Designing a nanobody against a phosphopantetheine-binding protein

How does a binder cover a greasy surface that is interspersed with acids? Burying leucines and valines is generally favorable, but taking water away from a neighboring glutamate is costly unless a polar partner replaces it. This is the problem posed by the helices and loops of our target, a phosphopantetheine-binding protein from Actinomycetes, of which the sequence may represent one domain.

Target sequence: MEAYPVAGVSWERFAEVLEPYMSRLTGGISRQTELEAAGLDSLSLVELVVVIETEWDVELPLDALNWDTFATAGTLFDAVTGVVARAK

Starting nanobody: QVQLVESGGGLVQAGDSLRLSCAASGLTFSTYYVGWFRQAPGREREFVASISWSGRPFYGTDSVKGRFAISRDNAKNTMYLQMNSLKPEDTAVYYCAAFQPRPGSGVESYWGQGTQVTVSS

Structure prediction before any mutation:
């Protein structure tokens, strides 16, 4: 919906939020970056959820806390932008 | 100065229930994102359940969902994990944790020392 730009969820800021958790990443974060392979594990997944919910003032739904949502930076970005859009 | 102390672990049989508690000092749970993790021998520590600042619970896997229930008592500064229908695969050390965002640094985390849960078949 054009009346609601994705509430400040820019790719650039999203990538900055991910960066501390990408301990094995070579190169930049892209939509295709596989998060587990890049260094995300069960512990850092929860830490990342906390950062995301705080940064964008949202609550991720229960069915988003799974490895399908957290498969790539792209799948996570789409889930976050969708949640933020609905919270408005 | 921050302390998280787990209790309620023990040895039980499959099908039993246990209630874990996490008492906090040096922080106020209502201003933190809090949760439970577990680690079985030879496995990575895994997310079990968390509760958001608004009190909404999240659960880590379908095998936990419906069997475990997380809750928080802000007046007692205590978080609980009710574990029902326990299975041998639930055997692990259970940790409580509290998380607070830090600008530019990700998340500051605090952890308890853990409580052992052992489920025999």
């Amino acid at each position: 919906m054009e009346a609601y730009p994705v509430a400040g969820v820019s790719w650039e800021r999203f990538a900055e939020v991910l960066e501390p958790y990408m301990s094995r990443l070579t190169g930049g974060i892209s939509r295709q970056t596989e998060l587990e392979a890049a260094g995300l594990d069960s512990l850092s997944l929860v830490e990342l959820v906390v950062v995301i919910e705080t940064e964008w003032d949202v609550e991720l739904p229960l069915d988003a806390l799974n490895w399908d949502t957290f498969a790539t930076a792209g799948t996570l970005f789409d889930a976050v932008t969708g949640v933020v859009a609905r919270a408005k | 100065q921050v302390q998280l102390v787990e209790s309620g672990g023990g040895l039980v049989q499959a099908g039993d229930s246990l209630r874990l508690s996490c008492a906090a000092s040096g922080l106020t749970f209502s201003t933190y994102y809090v949760g439970w993790f577990r680690q079985a021998p030879g496995r990575e520590r895994e997310f079990v359940a968390s509760i958001s600042w608004s009190g909404r619970p999240f659960y880590g896997t379908d095998s936990v969902k419906g069997r475990f229930a997380i809750s928080r008592d802000n007046a007692k500064n205590t978080m609980y994990l009710q574990m029902n229908s326990l299975k041998p695969e639930d055997t692990a050390v259970y940790y409580c944790a509290a998380f607070q965002p830090r600008p530019g640094s990700g998340v500051e985390s605090y952890w308890g020392q853990g409580t052992q849960v052992t489920v025999s078949s």

Nothing here is tested at the bench: structures and effects on binding are all computed. Residues are numbered sequentially along each chain, not by an antibody scheme. Every substitution is in the nanobody, whose binding loops are called CDRs. Each variant is made from, and compared with, the working design, meaning the best so far. At first this is the starting nanobody, which the model cannot place reliably on the target.

1. Problem: What happens with phenylalanine in place of Tyr33 in CDR1 and leucine in place of Val107 in CDR3? Solution: The variant ranks worse. One substitution removes a hydroxyl and the other enlarges a hydrophobic side chain, but the binding arrangement stays uncertain, so contacts cannot explain the decline.

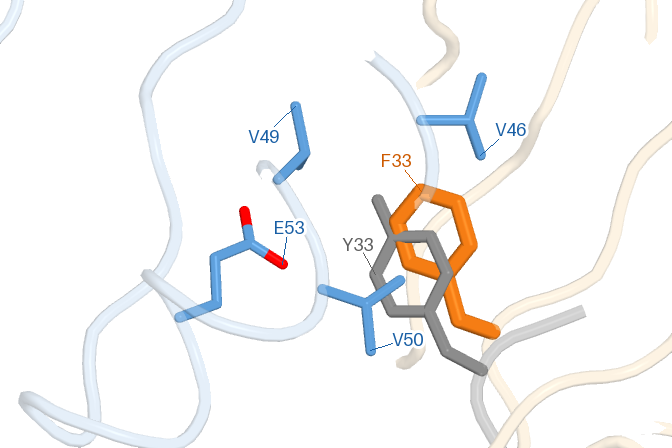
Phenylalanine in place of Tyr33 near target Val46, Val49, Val50 and Glu53, with the old side chain gray, the new one orange and target residues blue. Here and below, any dashes link polar atoms that lie close in one sampled model; the text follows the consensus of the predictions, so the two can differ.

2. Problem: How does CDR3 respond to asparagine in place of both Phe99 and Gly106? Solution: The result is inferior by the score. Polar amides replace an aromatic ring and a flexible glycine. With no dependable pose, neither can be singled out.

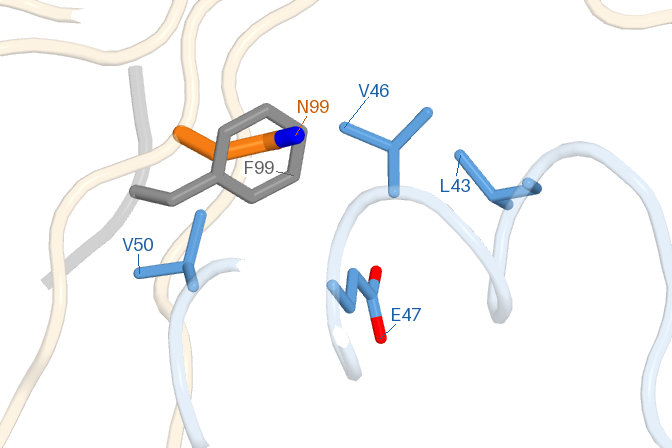
Asparagine in place of Phe99, with target Leu43, Val46, Glu47 and Val50.

3. Problem: What does asparagine in place of Phe99 do alone? Solution: Predicted affinity is lower. This substitution is therefore unfavorable by itself. The loss of a large nonpolar surface is a plausible cause, though there are no trustworthy contacts to confirm it.

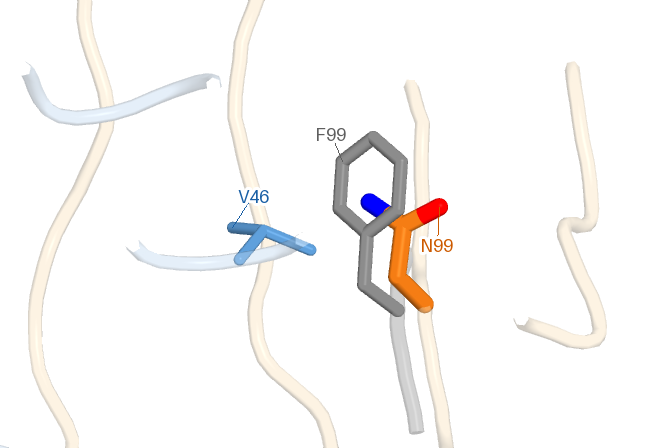
Asparagine in place of Phe99 near target Val46, with the old binder laid onto the new pose.

4. Problem: What follows from aspartate in place of Ser52 in CDR2, with histidine in place of Phe99? Solution: This pair ranks worse and remains poorly placed. Histidine keeps a ring but is more polar than phenylalanine, while aspartate adds negative charge against an acidic target. Either could be responsible.

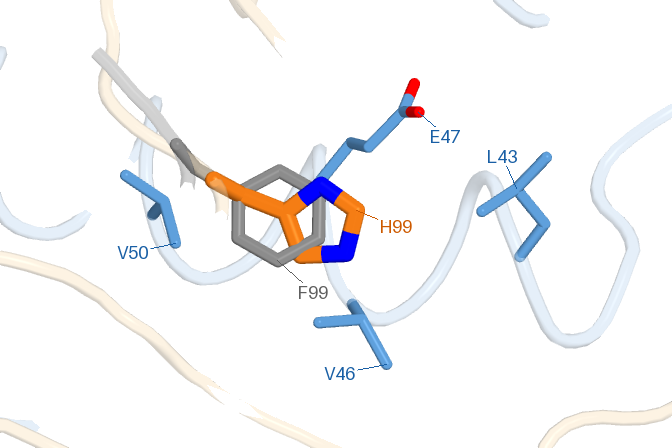
Histidine in place of Phe99, with target Leu43, Val46, Glu47 and Val50.

5. Problem: How does CDR2 fare with arginine in place of Trp53 and leucine in place of Phe58? Solution: The ranking is about the same. A pose does emerge, in which Arg53 grazes target Thr54 and Leu58 rests against target Leu65. These contacts bring no clear advantage, and the starting nanobody remains the working design.

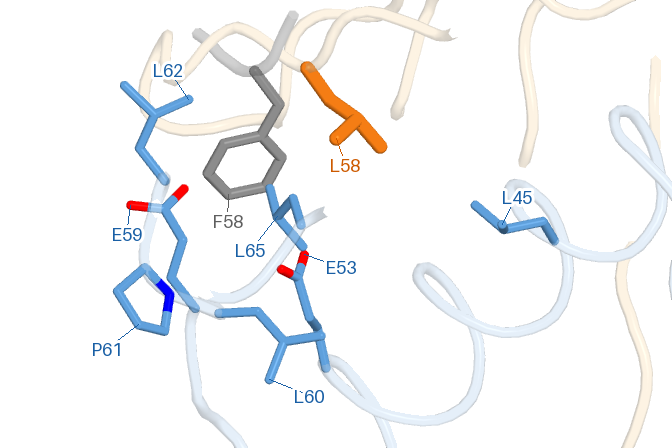
Leucine in place of Phe58, with target Leu45, Glu53, the stretch from Glu59 to Leu62, and Leu65.

6. Problem: What is the effect of tyrosine in place of Ser54 in CDR2? Solution: Predicted affinity is essentially unchanged. Tyrosine keeps a hydroxyl and adds a bulky ring, but the nanobody still finds no settled position on the target.

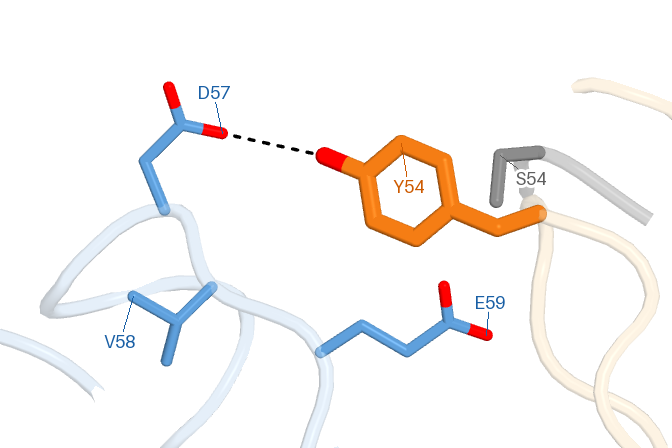
Tyrosine in place of Ser54, with target Asp57, Val58 and Glu59.

7. Problem: Does lysine in place of Arg56 in CDR2 matter? Solution: The two designs rank roughly level. Both side chains are long and positive, but neither design docks convincingly, so this says little about whether they are interchangeable in a formed interface.

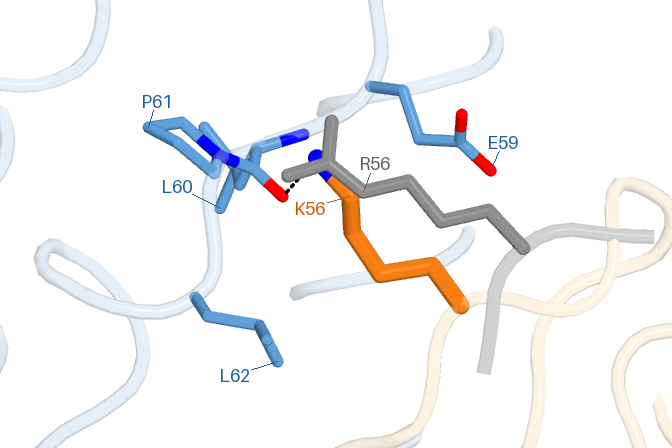
Lysine in place of Arg56, with target Glu59, Leu60, Pro61 and Leu62.

8. Problem: What if asparagine in place of Phe99 is paired with glycine in place of Ser105 in CDR3? Solution: The variant is inferior by the score, and its placement is unresolved. Asparagine is already unfavorable alone, and any flexibility that glycine adds does not make up for it.

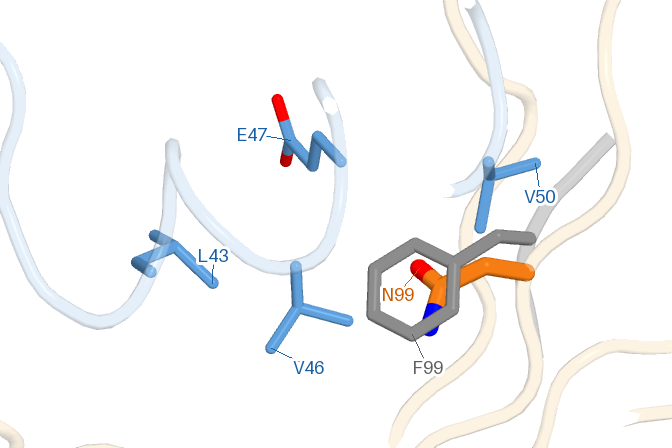
Asparagine in place of Phe99, shown beside target Leu43, Val46, Glu47 and Val50.

9. Problem: What comes of tryptophan in place of Phe58 and proline in place of Ser105? Solution: Predicted affinity is far higher, and this becomes the working design. Where no pose could be trusted before, Trp58 now lies against target Leu45, Val46, Val49 and Leu65, and Pro105 meets target Pro20. The broad indole ring suits such a hydrophobic patch, and proline may stiffen CDR3. This variant alone cannot divide the credit.

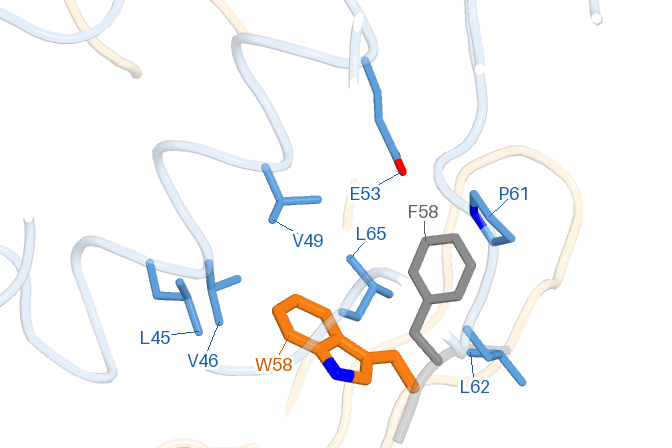
Tryptophan in place of Phe58, with target Leu45, Val46, Val49, Glu53, Pro61, Leu62 and Leu65.

10. Problem: How does valine in place of Pro57 in CDR2 compare? Solution: It ranks better and is carried forward. Both residues only brush target Leu62, so direct contact does not explain the gain. Removing proline's backbone constraint may help the neighboring Arg56 and Trp58 settle.

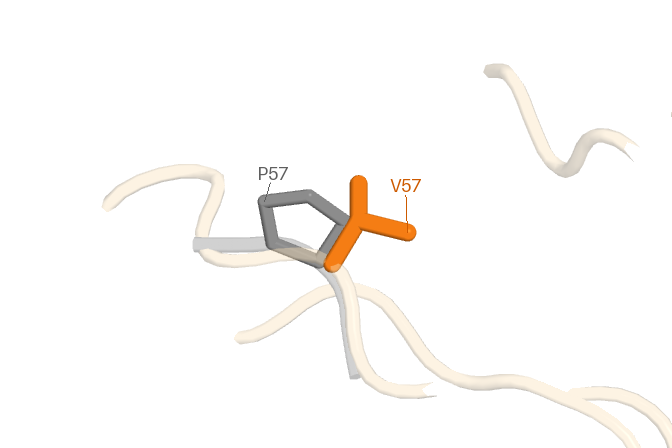
Valine in place of Pro57, with no target residue close enough to be drawn.

11. Problem: What happens with arginine in place of Trp53 and phenylalanine in place of Trp58? Solution: The variant is far inferior by the score. In the working design, Trp53 leans on target Val50, while Trp58 covers its hydrophobic patch and hydrogen-bonds to the backbone of target Leu65. With both tryptophans gone, the model no longer places the nanobody reliably.

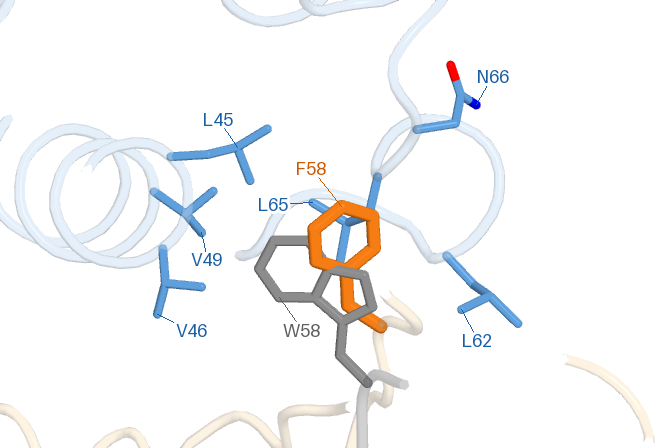
Phenylalanine in place of Trp58, with target Leu45, Val46, Val49, Leu62, Leu65 and Asn66.

12. Problem: What does asparagine in place of Ser52 change? Solution: Predicted affinity stays about where it is, and serine is kept. Either small polar residue hydrogen-bonds to target Glu59. Elsewhere, the nanobody's Pro101 gains contact with target Val50 while its Arg56 loses a salt bridge to Glu59, changes that may offset each other.

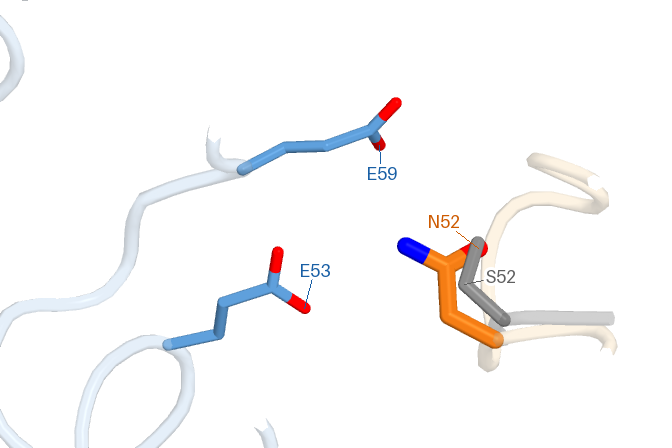
Asparagine in place of Ser52, with target Glu53 and Glu59.

13. Problem: What does phenylalanine in place of Trp58 do by itself? Solution: The ranking is far worse. The pose becomes uncertain even with Trp53 and Pro105 present, which isolates the importance of Trp58. Phenylalanine is smaller and lacks the indole NH, so it probably neither spans the patch as well nor replaces the hydrogen bond to target Leu65.

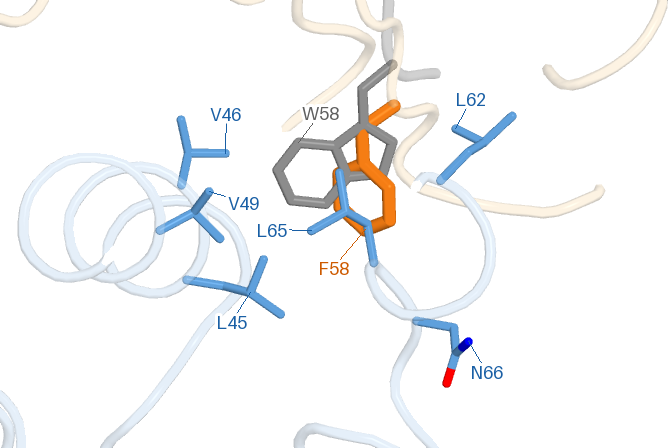
The lone substitution of phenylalanine in place of Trp58, with target Leu45, Val46, Val49, Leu62, Leu65 and Asn66.

14. Problem: How does the design take histidine in place of Arg56 and phenylalanine in place of Pro105? Solution: Predicted affinity is much lower. Arg56 forms salt bridges with target Glu53 and Glu59, hydrogen-bonds to the Leu60 backbone, and lies along Glu59, Leu62 and Leu65. The shorter, mostly neutral histidine keeps only the packing against Glu59. Phe105 trades target Pro20 for Arg13, Glu16, Val17 and Val51, plus a backbone hydrogen bond to Tyr21. The lost arginine interactions are the likelier cause, though the pairing leaves this open.

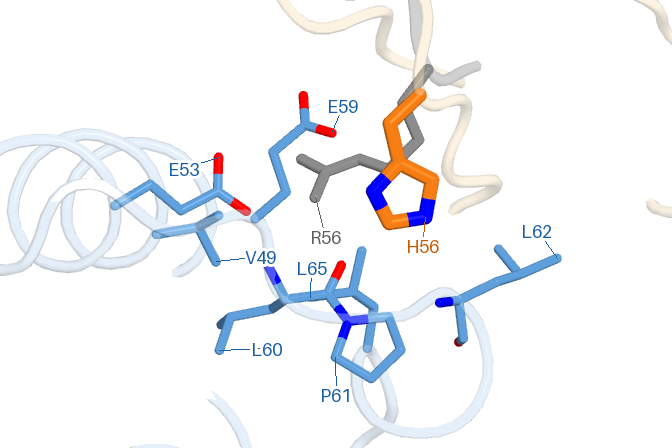
Histidine in place of Arg56, with target Val49, Glu53, the stretch from Glu59 to Leu62, and Leu65.

15. Problem: What results from valine in place of Trp58 and lysine in place of Val107? Solution: This variant ranks far worse, and its pose cannot be trusted. Valine is probably too small for the patch Trp58 covers. Lysine puts a charge where Val107 sits against target Glu47 and Val50, but its effect cannot be separated from the loss of tryptophan.

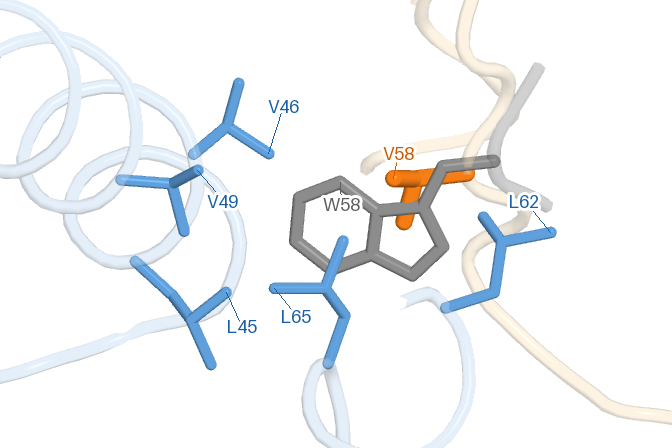
Valine in place of Trp58, with target Leu45, Val46, Val49, Leu62 and Leu65.

16. Problem: How does tyrosine in place of Arg56 perform? Solution: It is greatly inferior by the score. Tyrosine lies along target Leu60, Pro61 and Leu62 and hydrogen-bonds to the Leu62 backbone, but the salt bridges to Glu53 and Glu59 are gone. Packing and a hydrogen bond apparently cannot stand in for a long, positive side chain beside these acids.

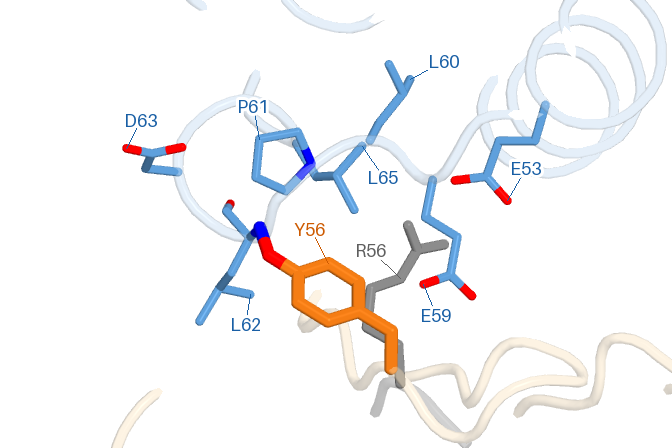
Tyrosine in place of Arg56, with target Glu53, the stretch from Glu59 to Asp63, and Leu65.

17. Problem: What is the effect of arginine in place of Gly106 in CDR3? Solution: Predicted affinity is higher, and the substitution joins the working design. Glycine skims target Tyr21 and Val51, and arginine skims only Val51, with no salt bridge. However, the nanobody's Phe99 gains contact with target Val46, and its Pro105 with Val17 and Val51. The benefit may therefore be indirect, through a better-seated loop.

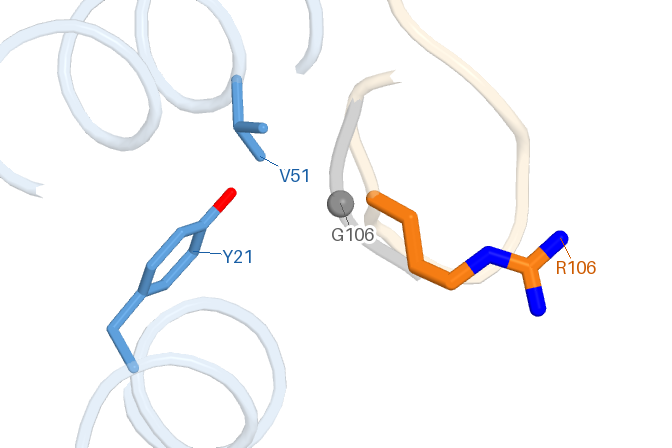
Arginine in place of Gly106, with target Tyr21 and Val51.

18. Problem: What does phenylalanine in place of Pro105 do alone? Solution: The variant ranks about equally, so proline stays. Both residues contact target Val17 and Val51. Phenylalanine gives up Arg13 for Glu16 and Glu55 and adds a backbone hydrogen bond to Tyr21. This tolerance points to histidine as the cause of the decline in variant 14, although position 106 now differs.

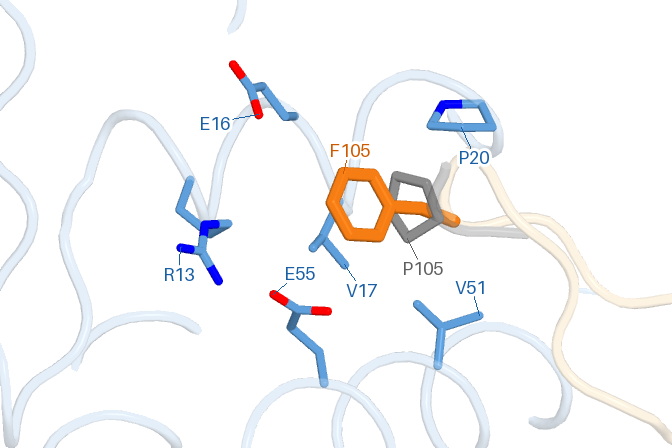
Phenylalanine in place of Pro105, with target Arg13, Glu16, Val17, Pro20, Val51 and Glu55.

The best design overall is variant 17, which carries Val57, Trp58, Pro105 and Arg106. It ranks far better than the start, and its predicted interface is moderately confident.

Final nanobody: QVQLVESGGGLVQAGDSLRLSCAASGLTFSTYYVGWFRQAPGREREFVASISWSGRVWYGTDSVKGRFAISRDNAKNTMYLQMNSLKPEDTAVYYCAAFQPRPGPRVESYWGQGTQVTVSS

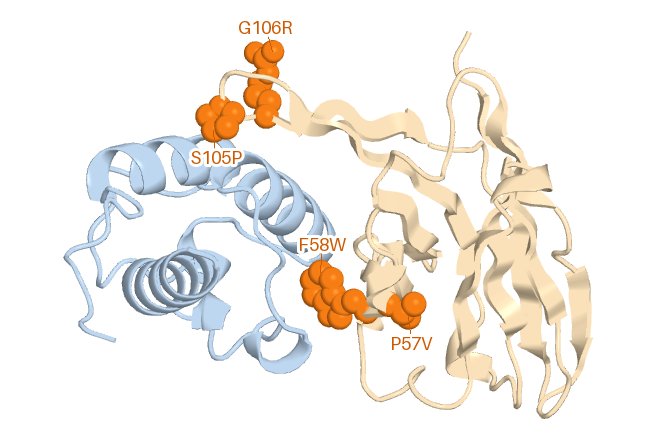
The whole final complex, with the target pale blue, the binder pale orange and side chains that differ from the start as orange spheres.

What does this target want from a binder? The predictions favor, above all, two side chains in CDR2: tryptophan at position 58, spread across target Leu45, Val46, Val49 and Leu65, and arginine at position 56, paired with target Glu53 and Glu59. Beside them, a small polar residue at position 52 hydrogen-bonds to Glu59, as does the nanobody's Ser54.

In CDR3, the predictions favor keeping Phe99, which in the final model covers target Leu43, Val46, Glu47 and Val50. Position 105 accepts proline or phenylalanine against target Val17 and Val51. Valine at 57 and arginine at 106 help despite little direct contact. The nanobody's Tyr33, Trp53 and Val107 and framework Phe37, Phe47 and Trp111 add packing, though none is tested alone.

The predictions argue against shrinking Trp58, exchanging Arg56 for an uncharged ring, or making position 99 polar. More contacts do not by themselves make a better design: what appears to count is broad nonpolar cover on the hydrophobic patch, with a positive partner for the acids at its edge.